A binder for this site has to solve a problem of mixed chemistry. The target, a DUF3846 domain-containing protein from Gemmiger, presents strands and loops rich in acidic side chains, interrupted by basic residues and hydrophobic patches. A partner must cover the greasy parts without stranding a charge or pressing like charges together.

Target sequence: MNQNEEIRVLYVQPGKYPEEIKIPNTLETFQKYVCGSIESVRLDRDAYIICNDEGKLLPLPPNRLYGPTDFFAGPFLICGDGGEDLISLTDSQITKLQNMRKNITHP

Starting nanobody (VHH): EVKLVESGGGLVQPGGSLRLSCAASGSAFILNIMGWYRQTPGKQRDLVADISRYGHIAYGDSVKGRFTISRDNTKNTVYLQMNSLKPEDTAVYYCYGLDQDLKRYWGQGTQVTVSS

Backbone model:
Amino acid sequence: MNQNEEIRVLYVQPGKYPEEIKIPNTLETFQKYVCGSIESVRLDRDAYIICNDEGKLLPLPPNRLYGPTDFFAGPFLICGDGGEDLISLTDSQITKLQNMRKNITHP
Amino acid sequence: EVKLVESGGGLVQPGGSLRLSCAASGSAFILNIMGWYRQTPGKQRDLVADISRYGHIAYGDSVKGRFTISRDNTKNTVYLQMNSLKPEDTAVYYCYGLDQDLKRYWGQGTQVTVSS
């Protein structure tokens, strides 16, 4: 059981650059960081965004645009996709995501 | 208990089409993500496509432009339209789901064979 293992993720807060943090790989921790119930959105083949399911309704502050017509409200996490579980982002993934010019990684 | 039931696999000639369906039963709620992985013998499962309950879509690189994923939330069902099929698409296709508690669900798999 790997419920107490920590994983390396990117923590994306409104108005701030993504921050690399290590957090326990537990539902309770993810809910804490996103300030409520979670929603999952696939970012790419190897990564998921974990965000607040009700952020627009609460509301939480606008954070990042997602595509041409949508946005994430409140803080969110970017995590690696291990297929059976969420996993640490690799160094390559972190570098790529922090260097992207897309709205998901810029304040 | 949530159960994923696939259908629509089979044998088809190169250039042909198939439509896969996967229904989630036993769930009172709409799954956050539904989609498809595929696996050939001796290899890891590879993402084919998935779609969020709000319509956010991702495709694997090898299927972009040929496959189309969609879902019907009222039926808790995901569909994969596979066009322009190639021998390289031969695999077992697994339906996949992810709920709001990050629990993952897998179907039993359906064989797709693309052969002359």
């Amino acid at each position: 059981m790997n419920q107490n293992e920590e994983i390396r993720v990117l923590y994306v807060q409104p108005g701030k650059y993504p921050e690399e943090i290590k957090i326990p790989n537990t539902l309770e921790t993810f809910q804490k960081y996103v300030c409520g119930s979670i929603e999952s959105v696939r970012l790419d083949r190897d990564a998921y965004i974990i965000c607040n399911d009700e952020g627009k309704l609460l509301p939480l502050p606008p954070n990042r645009l997602y595509g041409p017509t949508d946005f994430f409200a409140g803080p969110f996490l970017i995590c690696g996709d291990g297929g059976e579980d969420l996993i640490s982002l690799t160094d390559s993934q972190i570098t790529k995501l922090q260097n992207m010019r897309k709205n998901i990684t810029h304040p | 208990e949530v159960k994923l039931v696939e259908s629509g696999g089979g044998l088809v000639q190169p250039g042909g089409s198939l439509r896969l369906s996967c229904a989630a039963s036993g769930s009172a709620f709409i799954l956050n993500i539904m989609g498809w992985y595929r696996q050939t013998p001796g290899k890891q499962r590879d993402l084919v496509a998935d779609i969020s309950r709000y319509g956010h879509i991702a495709y694997g690189d090898s299927v972009k432009g040929r496959f189309t994923i969609s879902r019907d939330n009222t039926k808790n069902t995901v569909y994969l339209q596979m066009n322009s099929l190639k021998p390289e698409d031969t695999a077992v296709y697994y339906c996949y789901g992810l709920d709001q508690d990050l629990k993952r669900y897998w179907g039993q798999g359906t064989q797709v064979t693309v052969s002359s």

Residues are numbered sequentially along each chain, without an antibody numbering scheme. Every structure and binding outcome here is computed, and none is measured. Each round changes the baseline, the best design so far, and is compared with it.

## Round 1: I33W and R53Y

With I33W in CDR1 and R53Y in CDR2, predicted binding is far weaker, and no reliable pose emerges. In the baseline, Ile33 rests against target Ser40 and Tyr48, while Arg53 forms salt bridges with target Glu39 and Asp53. Tryptophan may be too bulky, and tyrosine cannot supply the positive charge. Either could be responsible.

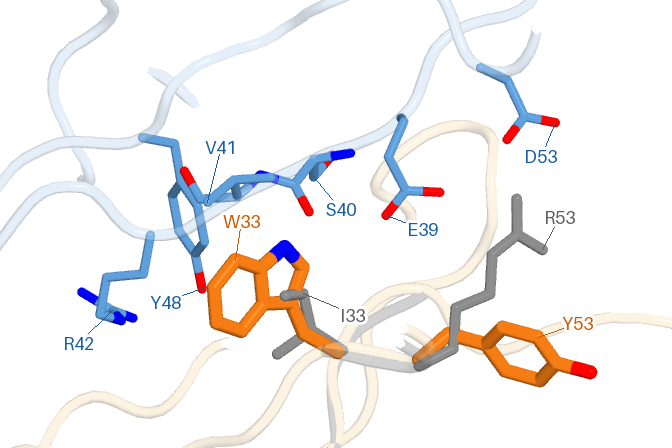
I33W and R53Y overlaid on the baseline pose near target Glu39, Tyr48 and Asp53, with old side chains gray, new ones orange and target residues blue. Throughout, dashed lines are the polar contacts of just the one model drawn; a bond that most other predictions lack is treated as absent in the text.

## Round 2: D101N and L102V

The CDR3 pair D101N and L102V ranks far lower, with no dependable placement on the target. Asp101 originally touches target Leu27, and Leu102 sits among target Phe30, Ile38 and Leu86. The shorter valine may not fill that hydrophobic patch, though its effect cannot be separated from the asparagine's.

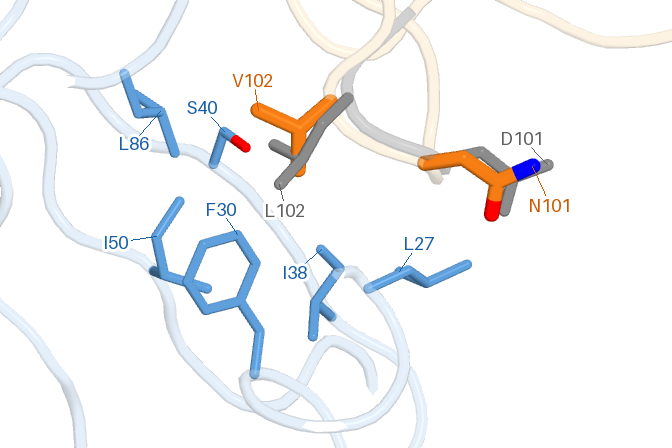
D101N and L102V beside target Leu27, Phe30, Ile38 and Leu86.

## Round 3: D50G

D50G, in CDR2, is predicted to bind far worse and yields no convincing complex. The binder's Asp50 lies against target Arg42 and forms a salt bridge with it. Glycine removes both packing and charge, suggesting that this pairing helps anchor the nanobody.

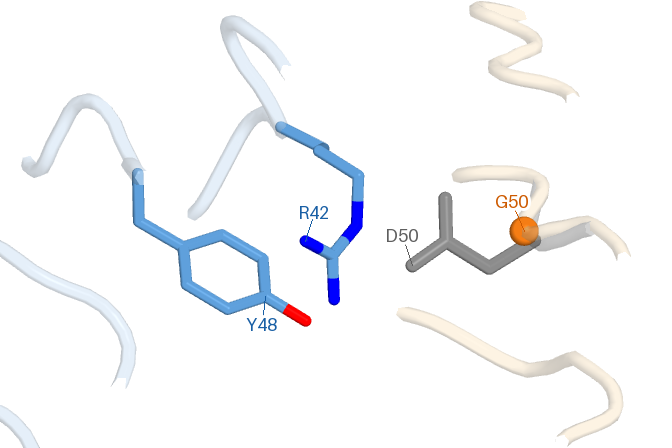
D50G overlaid on the baseline pose, with target Arg42 and Tyr48.

## Round 4: N32R

N32R in CDR1 ranks lower. Asn32 hydrogen-bonds to target Glu39, whereas arginine makes salt bridges with target Glu39 and Asp53 and bonds to the backbone of target Ile38. Elsewhere, binder Leu102 gains contact with target Ile50, and binder Trp106 loses its hydrogen bond to target Glu84. The new bridges may add little because binder Arg53 already serves the same acids.

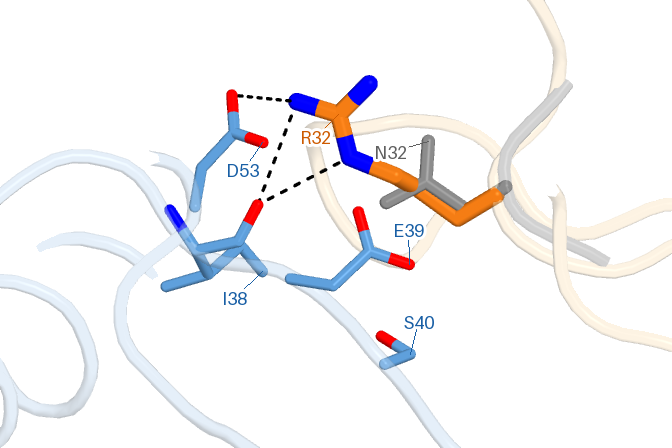
N32R with target Ile38, Glu39 and Asp53.

## Round 5: D50R

Predicted binding is far weaker with D50R, and the pose is unresolved. The change replaces the acidic partner of target Arg42 with another positive charge. Repulsion is plausible, but the glycine result suggests that losing the aspartate is damaging enough.

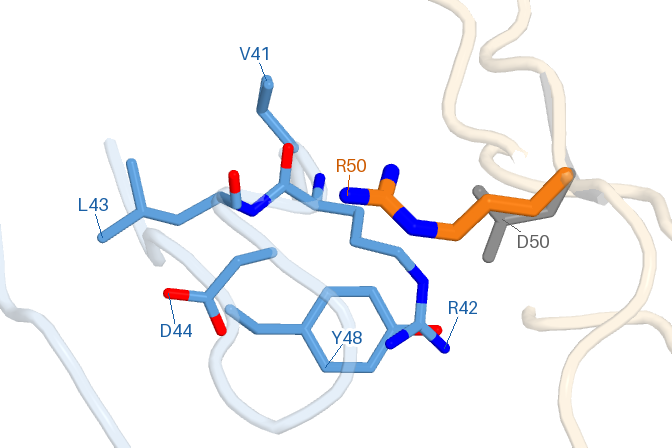
D50R overlaid on the baseline pose near target Arg42 and Asp44.

## Round 6: Y96R

Y96R, at the base of CDR3, ranks far lower and leaves no trustworthy pose. Tyr96 hydrogen-bonds to target Tyr48 in the baseline. Arginine gives up that arrangement and introduces a long, charged side chain, which this spot may accommodate poorly.

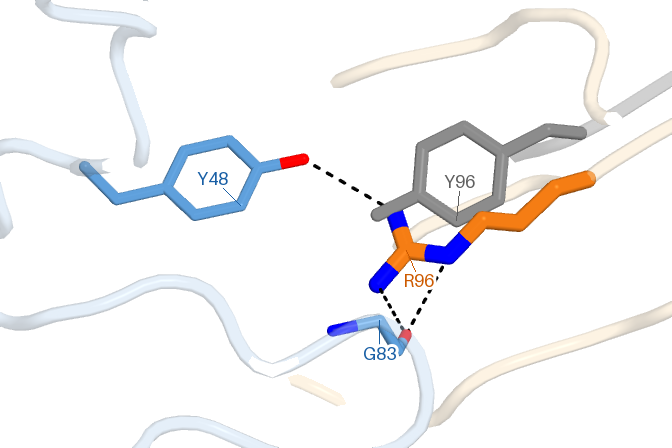
Y96R near target Tyr48 and Gly83.

## Round 7: Y54R and D101Y

Together, Y54R in CDR2 and D101Y in CDR3 are predicted to bind better. Tyr54 simply rests on target Glu39. Arg54 adds salt bridges with target Glu39 and Asp70, touches target Phe72 and bonds to the backbone of target Phe71, although it approaches the like-charged target Lys56. Tyr101 keeps the contact with target Leu27, offering it a ring in place of an acid. Binder Asn32 loses its hydrogen bond to target Glu39. Both changes make chemical sense, so neither gets sole credit, and both enter the baseline.

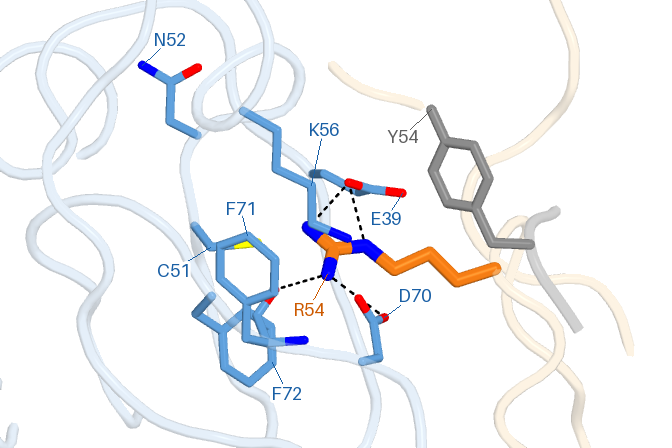
Y54R among target Glu39, Lys56, Asp70 and Phe72.

## Round 8: H56T and Q100K

Combining H56T in CDR2 with Q100K in CDR3 weakens predicted binding. His56 touches target Tyr66 and Asp70 and hydrogen-bonds to the latter, while the shorter threonine keeps only Tyr66. Binder position 100 just grazes the target with either side chain. The lost Asp70 contact is the more visible explanation, though it is not isolated.

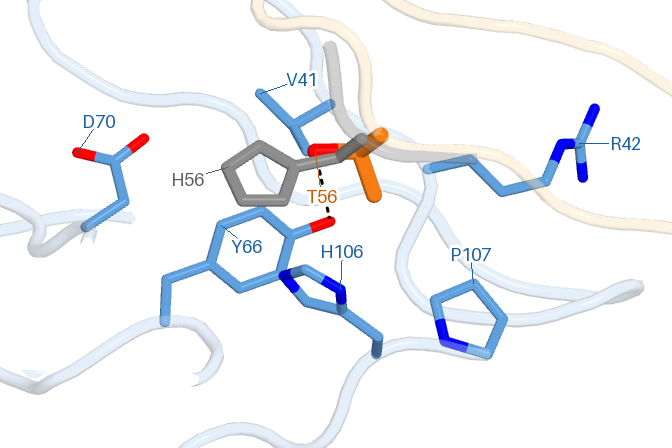
H56T near target Tyr66 and Asp70.

## Round 9: H56E and Y96V

H56E with Y96V ranks about level, so the baseline stays. Glu56 leaves target Asp70 and lies against target Arg42 and Tyr66, while Val96 makes no lasting contact. Binder Asp50 now hydrogen-bonds to target Tyr48, but several binder contacts with target Arg42 loosen. The interface seems able to rearrange around these losses, which suggests that round 6 reflects the arrival of arginine more than the missing tyrosine bond.

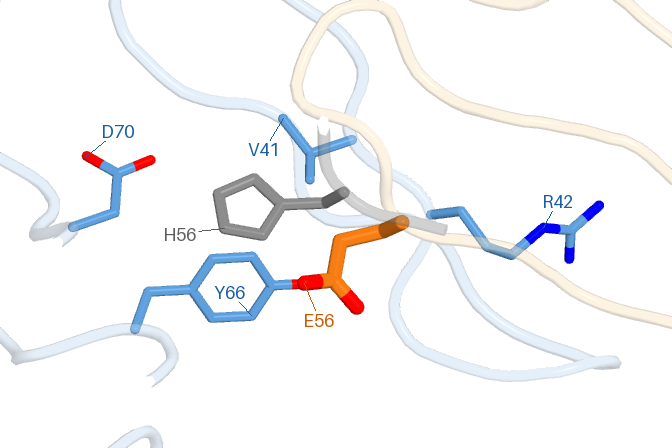
H56E near target Arg42, Tyr66 and Asp70.

## Round 10: N32F and R104N

The variant carrying N32F in CDR1 and R104N in CDR3 is predicted to bind far worse, without a credible pose. Phenylalanine puts a nonpolar ring where Asn32 meets target Glu39. Arg104 bridges to target Asp81 and lies along target Gly83 and Glu84, a span asparagine probably cannot cover. The two effects are entangled.

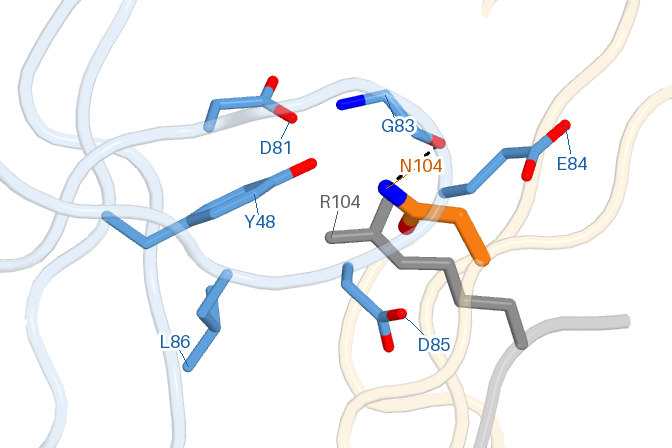
R104N beside target Asp81, Gly83 and Glu84.

## Round 11: L98F and Q100I

L98F and Q100I, both in CDR3, rank lower. Leu98 contacts target Tyr48, and phenylalanine extends this to target Ser40 and Leu86. Ile100 remains peripheral. Meanwhile, binder Arg53 loses its salt bridge to target Glu39, and other contacts shift. Extra packing in one place may come at the cost of fit in another.

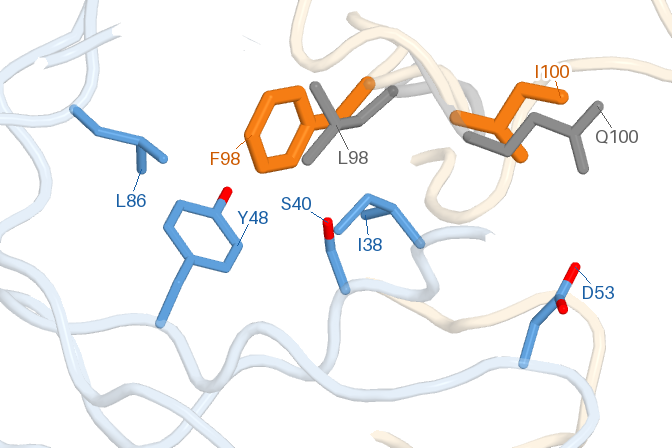
L98F and Q100I with target Ile38, Ser40, Tyr48 and Leu86.

## Round 12: A58Y

Predicted binding is stronger with A58Y in CDR2. Alanine reaches only target Arg42, but tyrosine also covers target Asp44 and Arg45. An aromatic ring can lie along arginine side chains while its hydroxyl tolerates polar surroundings, which probably suits this charged surface. The gain belongs to this single change, and Tyr58 joins the baseline.

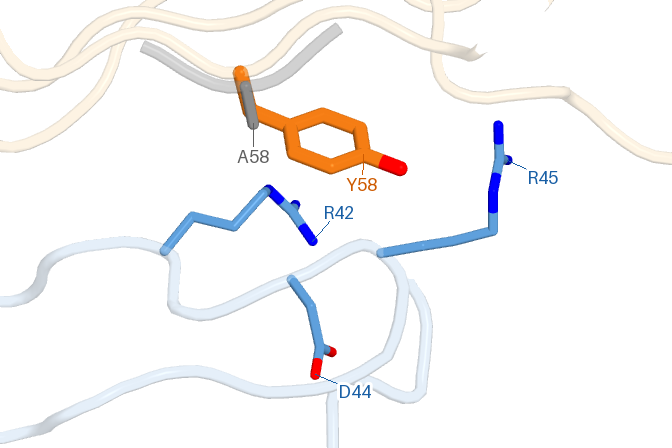
A58Y against target Arg42, Asp44 and Arg45.

## Round 13: R54Y and H56T

R54Y with H56T is predicted to bind worse. Restoring Tyr54 removes the salt bridges to target Glu39 and Asp70. Thr56 touches target Val41 and Tyr66 but lacks histidine's hydrogen bond to Asp70. Both positions thus let go of the same target acid, a plausible cost that cannot be divided between them.

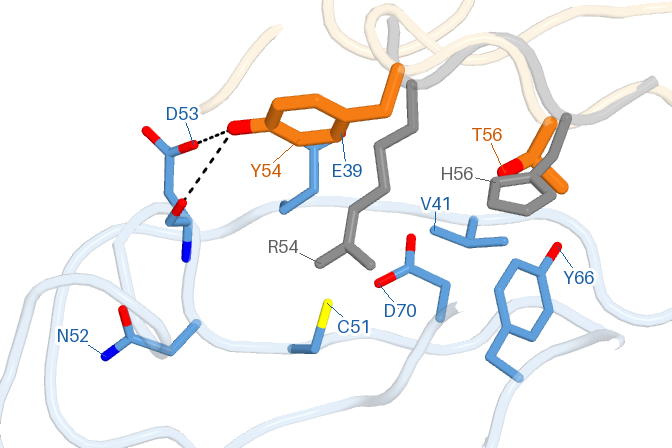
R54Y and H56T near target Glu39, Val41, Tyr66 and Asp70.

## Round 14: N32Q and Y58W

N32Q and Y58W leave predicted binding essentially unchanged, and neither is kept. Gln32 adds hydrogen bonds to the backbone of target Ile38 and Ser40, while Trp58 covers the same target residues as tyrosine. Unless the changes offset each other, either ring serves, and the added bonds bring no clear benefit.

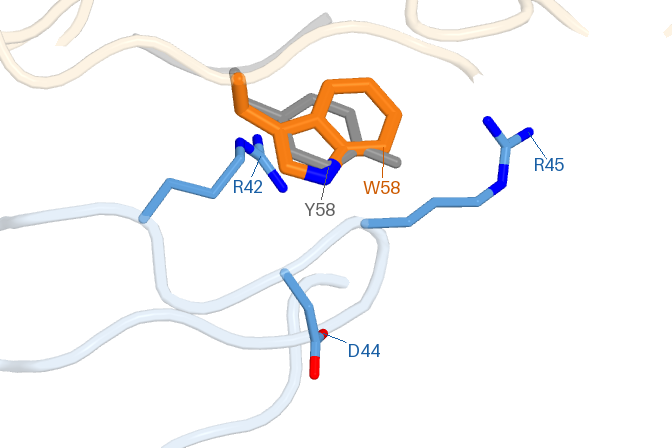
Y58W against target Arg42, Asp44 and Arg45.

## Round 15: Y58E and L102D

With Y58E and L102D, the design ranks far lower. Glu58 retains target Arg42 but gives up Asp44 and Arg45. Asp102 loses leucine's contact with target Ile38 and puts a negative charge against target Phe30 and Leu86, close to the acidic Asp85. Lost coverage and a poorly placed charge may both contribute.

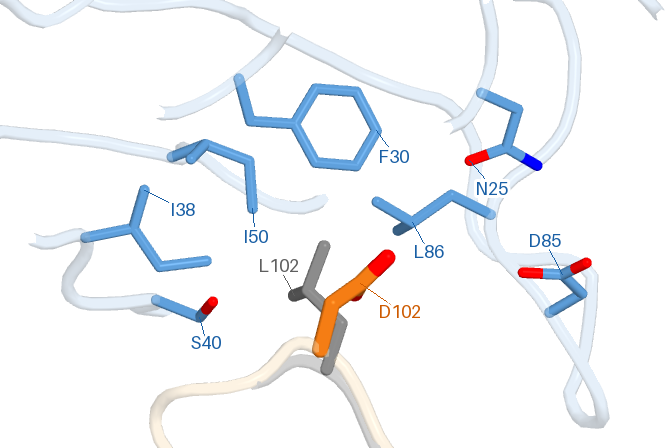
L102D near target Phe30, Ile38, Asp85 and Leu86.

## Round 16: D50Y and Y58W

D50Y paired with Y58W makes predicted binding far weaker, and no firm pose is found. Trp58 is tolerated in round 14, so suspicion falls on losing the salt bridge between binder Asp50 and target Arg42. That reading agrees with the glycine and arginine results.

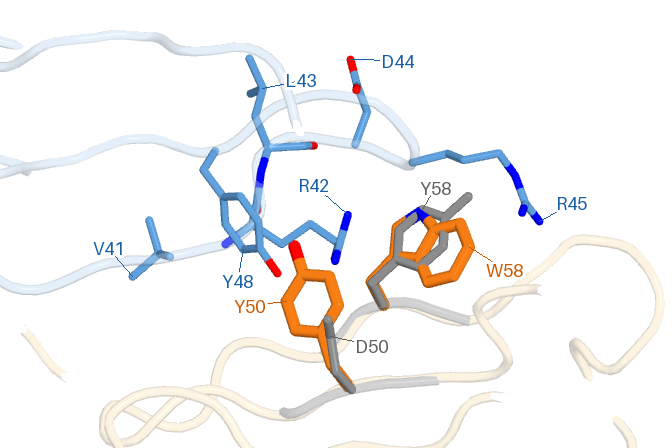
D50Y and Y58W overlaid on the baseline pose near target Arg42, Asp44 and Arg45.

## Round 17: L31I and R104F

L31I in CDR1 and R104F in CDR3 rank higher, and both are carried forward. Binder position 31 has no persistent target contact before or after. Phe104 surrenders arginine's salt bridge to target Asp81 and backbone bond to Gly83, but packs against target Tyr48, Gly83, Glu84, Asp85 and Leu86. Binder Tyr58 also gains a bond to the backbone of target Arg45, and binder Trp106 switches its hydrogen bond from target Glu84 to Gly83. Broader packing may outweigh the charge pair, although an indirect effect of Ile31 cannot be excluded.

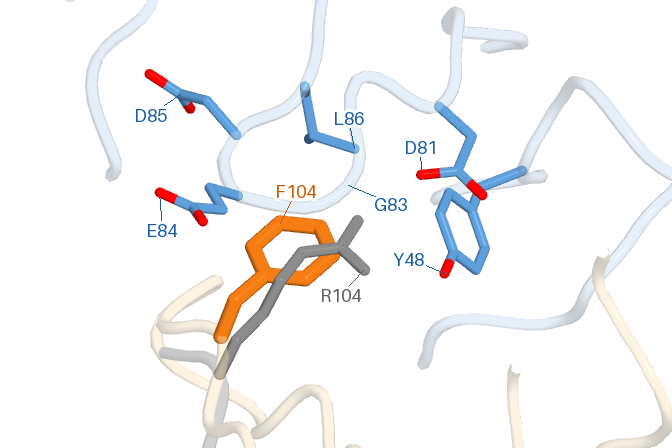
R104F among target Tyr48, Asp81, Gly83 and Leu86.

## Round 18: F104Y

F104Y is predicted to bind about as well, so phenylalanine stays. Tyrosine gains a hydrogen bond to target Asp81 and still lies along target Gly83 to Asp85, but loses target Tyr48 and Leu86. The polar gain and hydrophobic loss appear to balance.

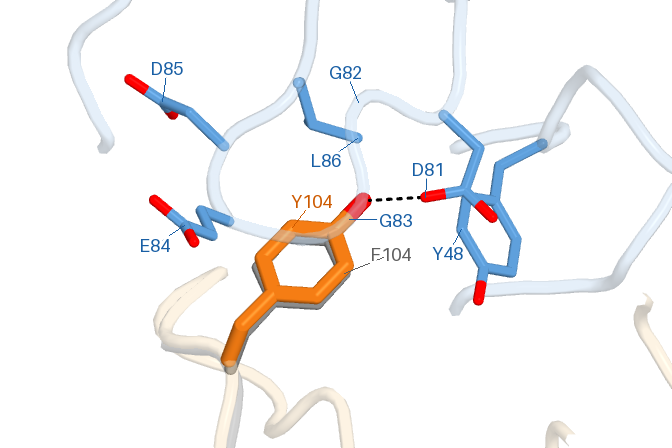
F104Y beside target Tyr48, Asp81, Gly83 and Leu86.

## What the target wants

The best design is the round 17 baseline, carrying L31I, Y54R, A58Y, D101Y and R104F. It ranks far higher than the starting nanobody, and its interface is predicted with confidence.

Final sequence: EVKLVESGGGLVQPGGSLRLSCAASGSAFIINIMGWYRQTPGKQRDLVADISRRGHIYYGDSVKGRFTISRDNTKNTVYLQMNSLKPEDTAVYYCYGLDQYLKFYWGQGTQVTVSS

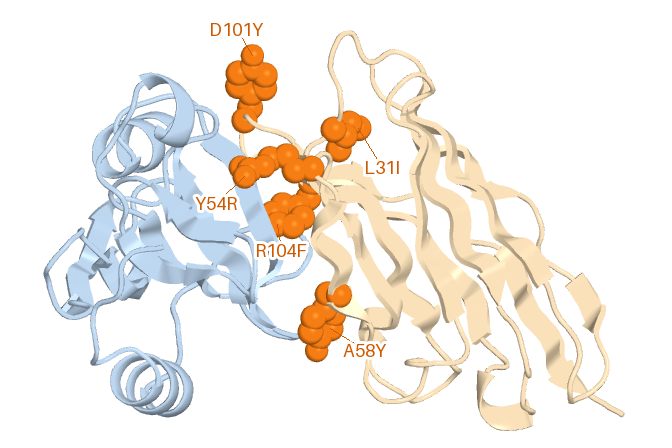
The final complex, with the target pale blue, the binder pale orange and side chains that differ from the start as orange spheres.

The predictions favor an aspartate at binder position 50 facing target Arg42, since every replacement tried loses the pose. They also favor positive charge near target Glu39 and Asp53, supplied by binder Arg53, and a hydrogen bond from binder His56 to target Asp70, though round 9 manages without it. Binder Arg54 arrives alongside Tyr101, and its salt bridges do not persist in the final model, so its role is less certain.

Around these polar contacts, the predictions favor broad packing: an aromatic ring at binder position 58 over target Arg42 to Arg45, another at 104 along target Gly83 to Asp85, and leucine at 102 in the patch formed by target Phe30, Ile38 and Leu86.

They disfavor arginine at binder positions 32 and 96. On the evidence of paired changes, they also discourage shrinking or charging binder Leu102, threonine at 56, and added bulk at 33 or 98. A new salt bridge or hydrogen bond does not by itself raise predicted affinity here, so judge each by what it displaces.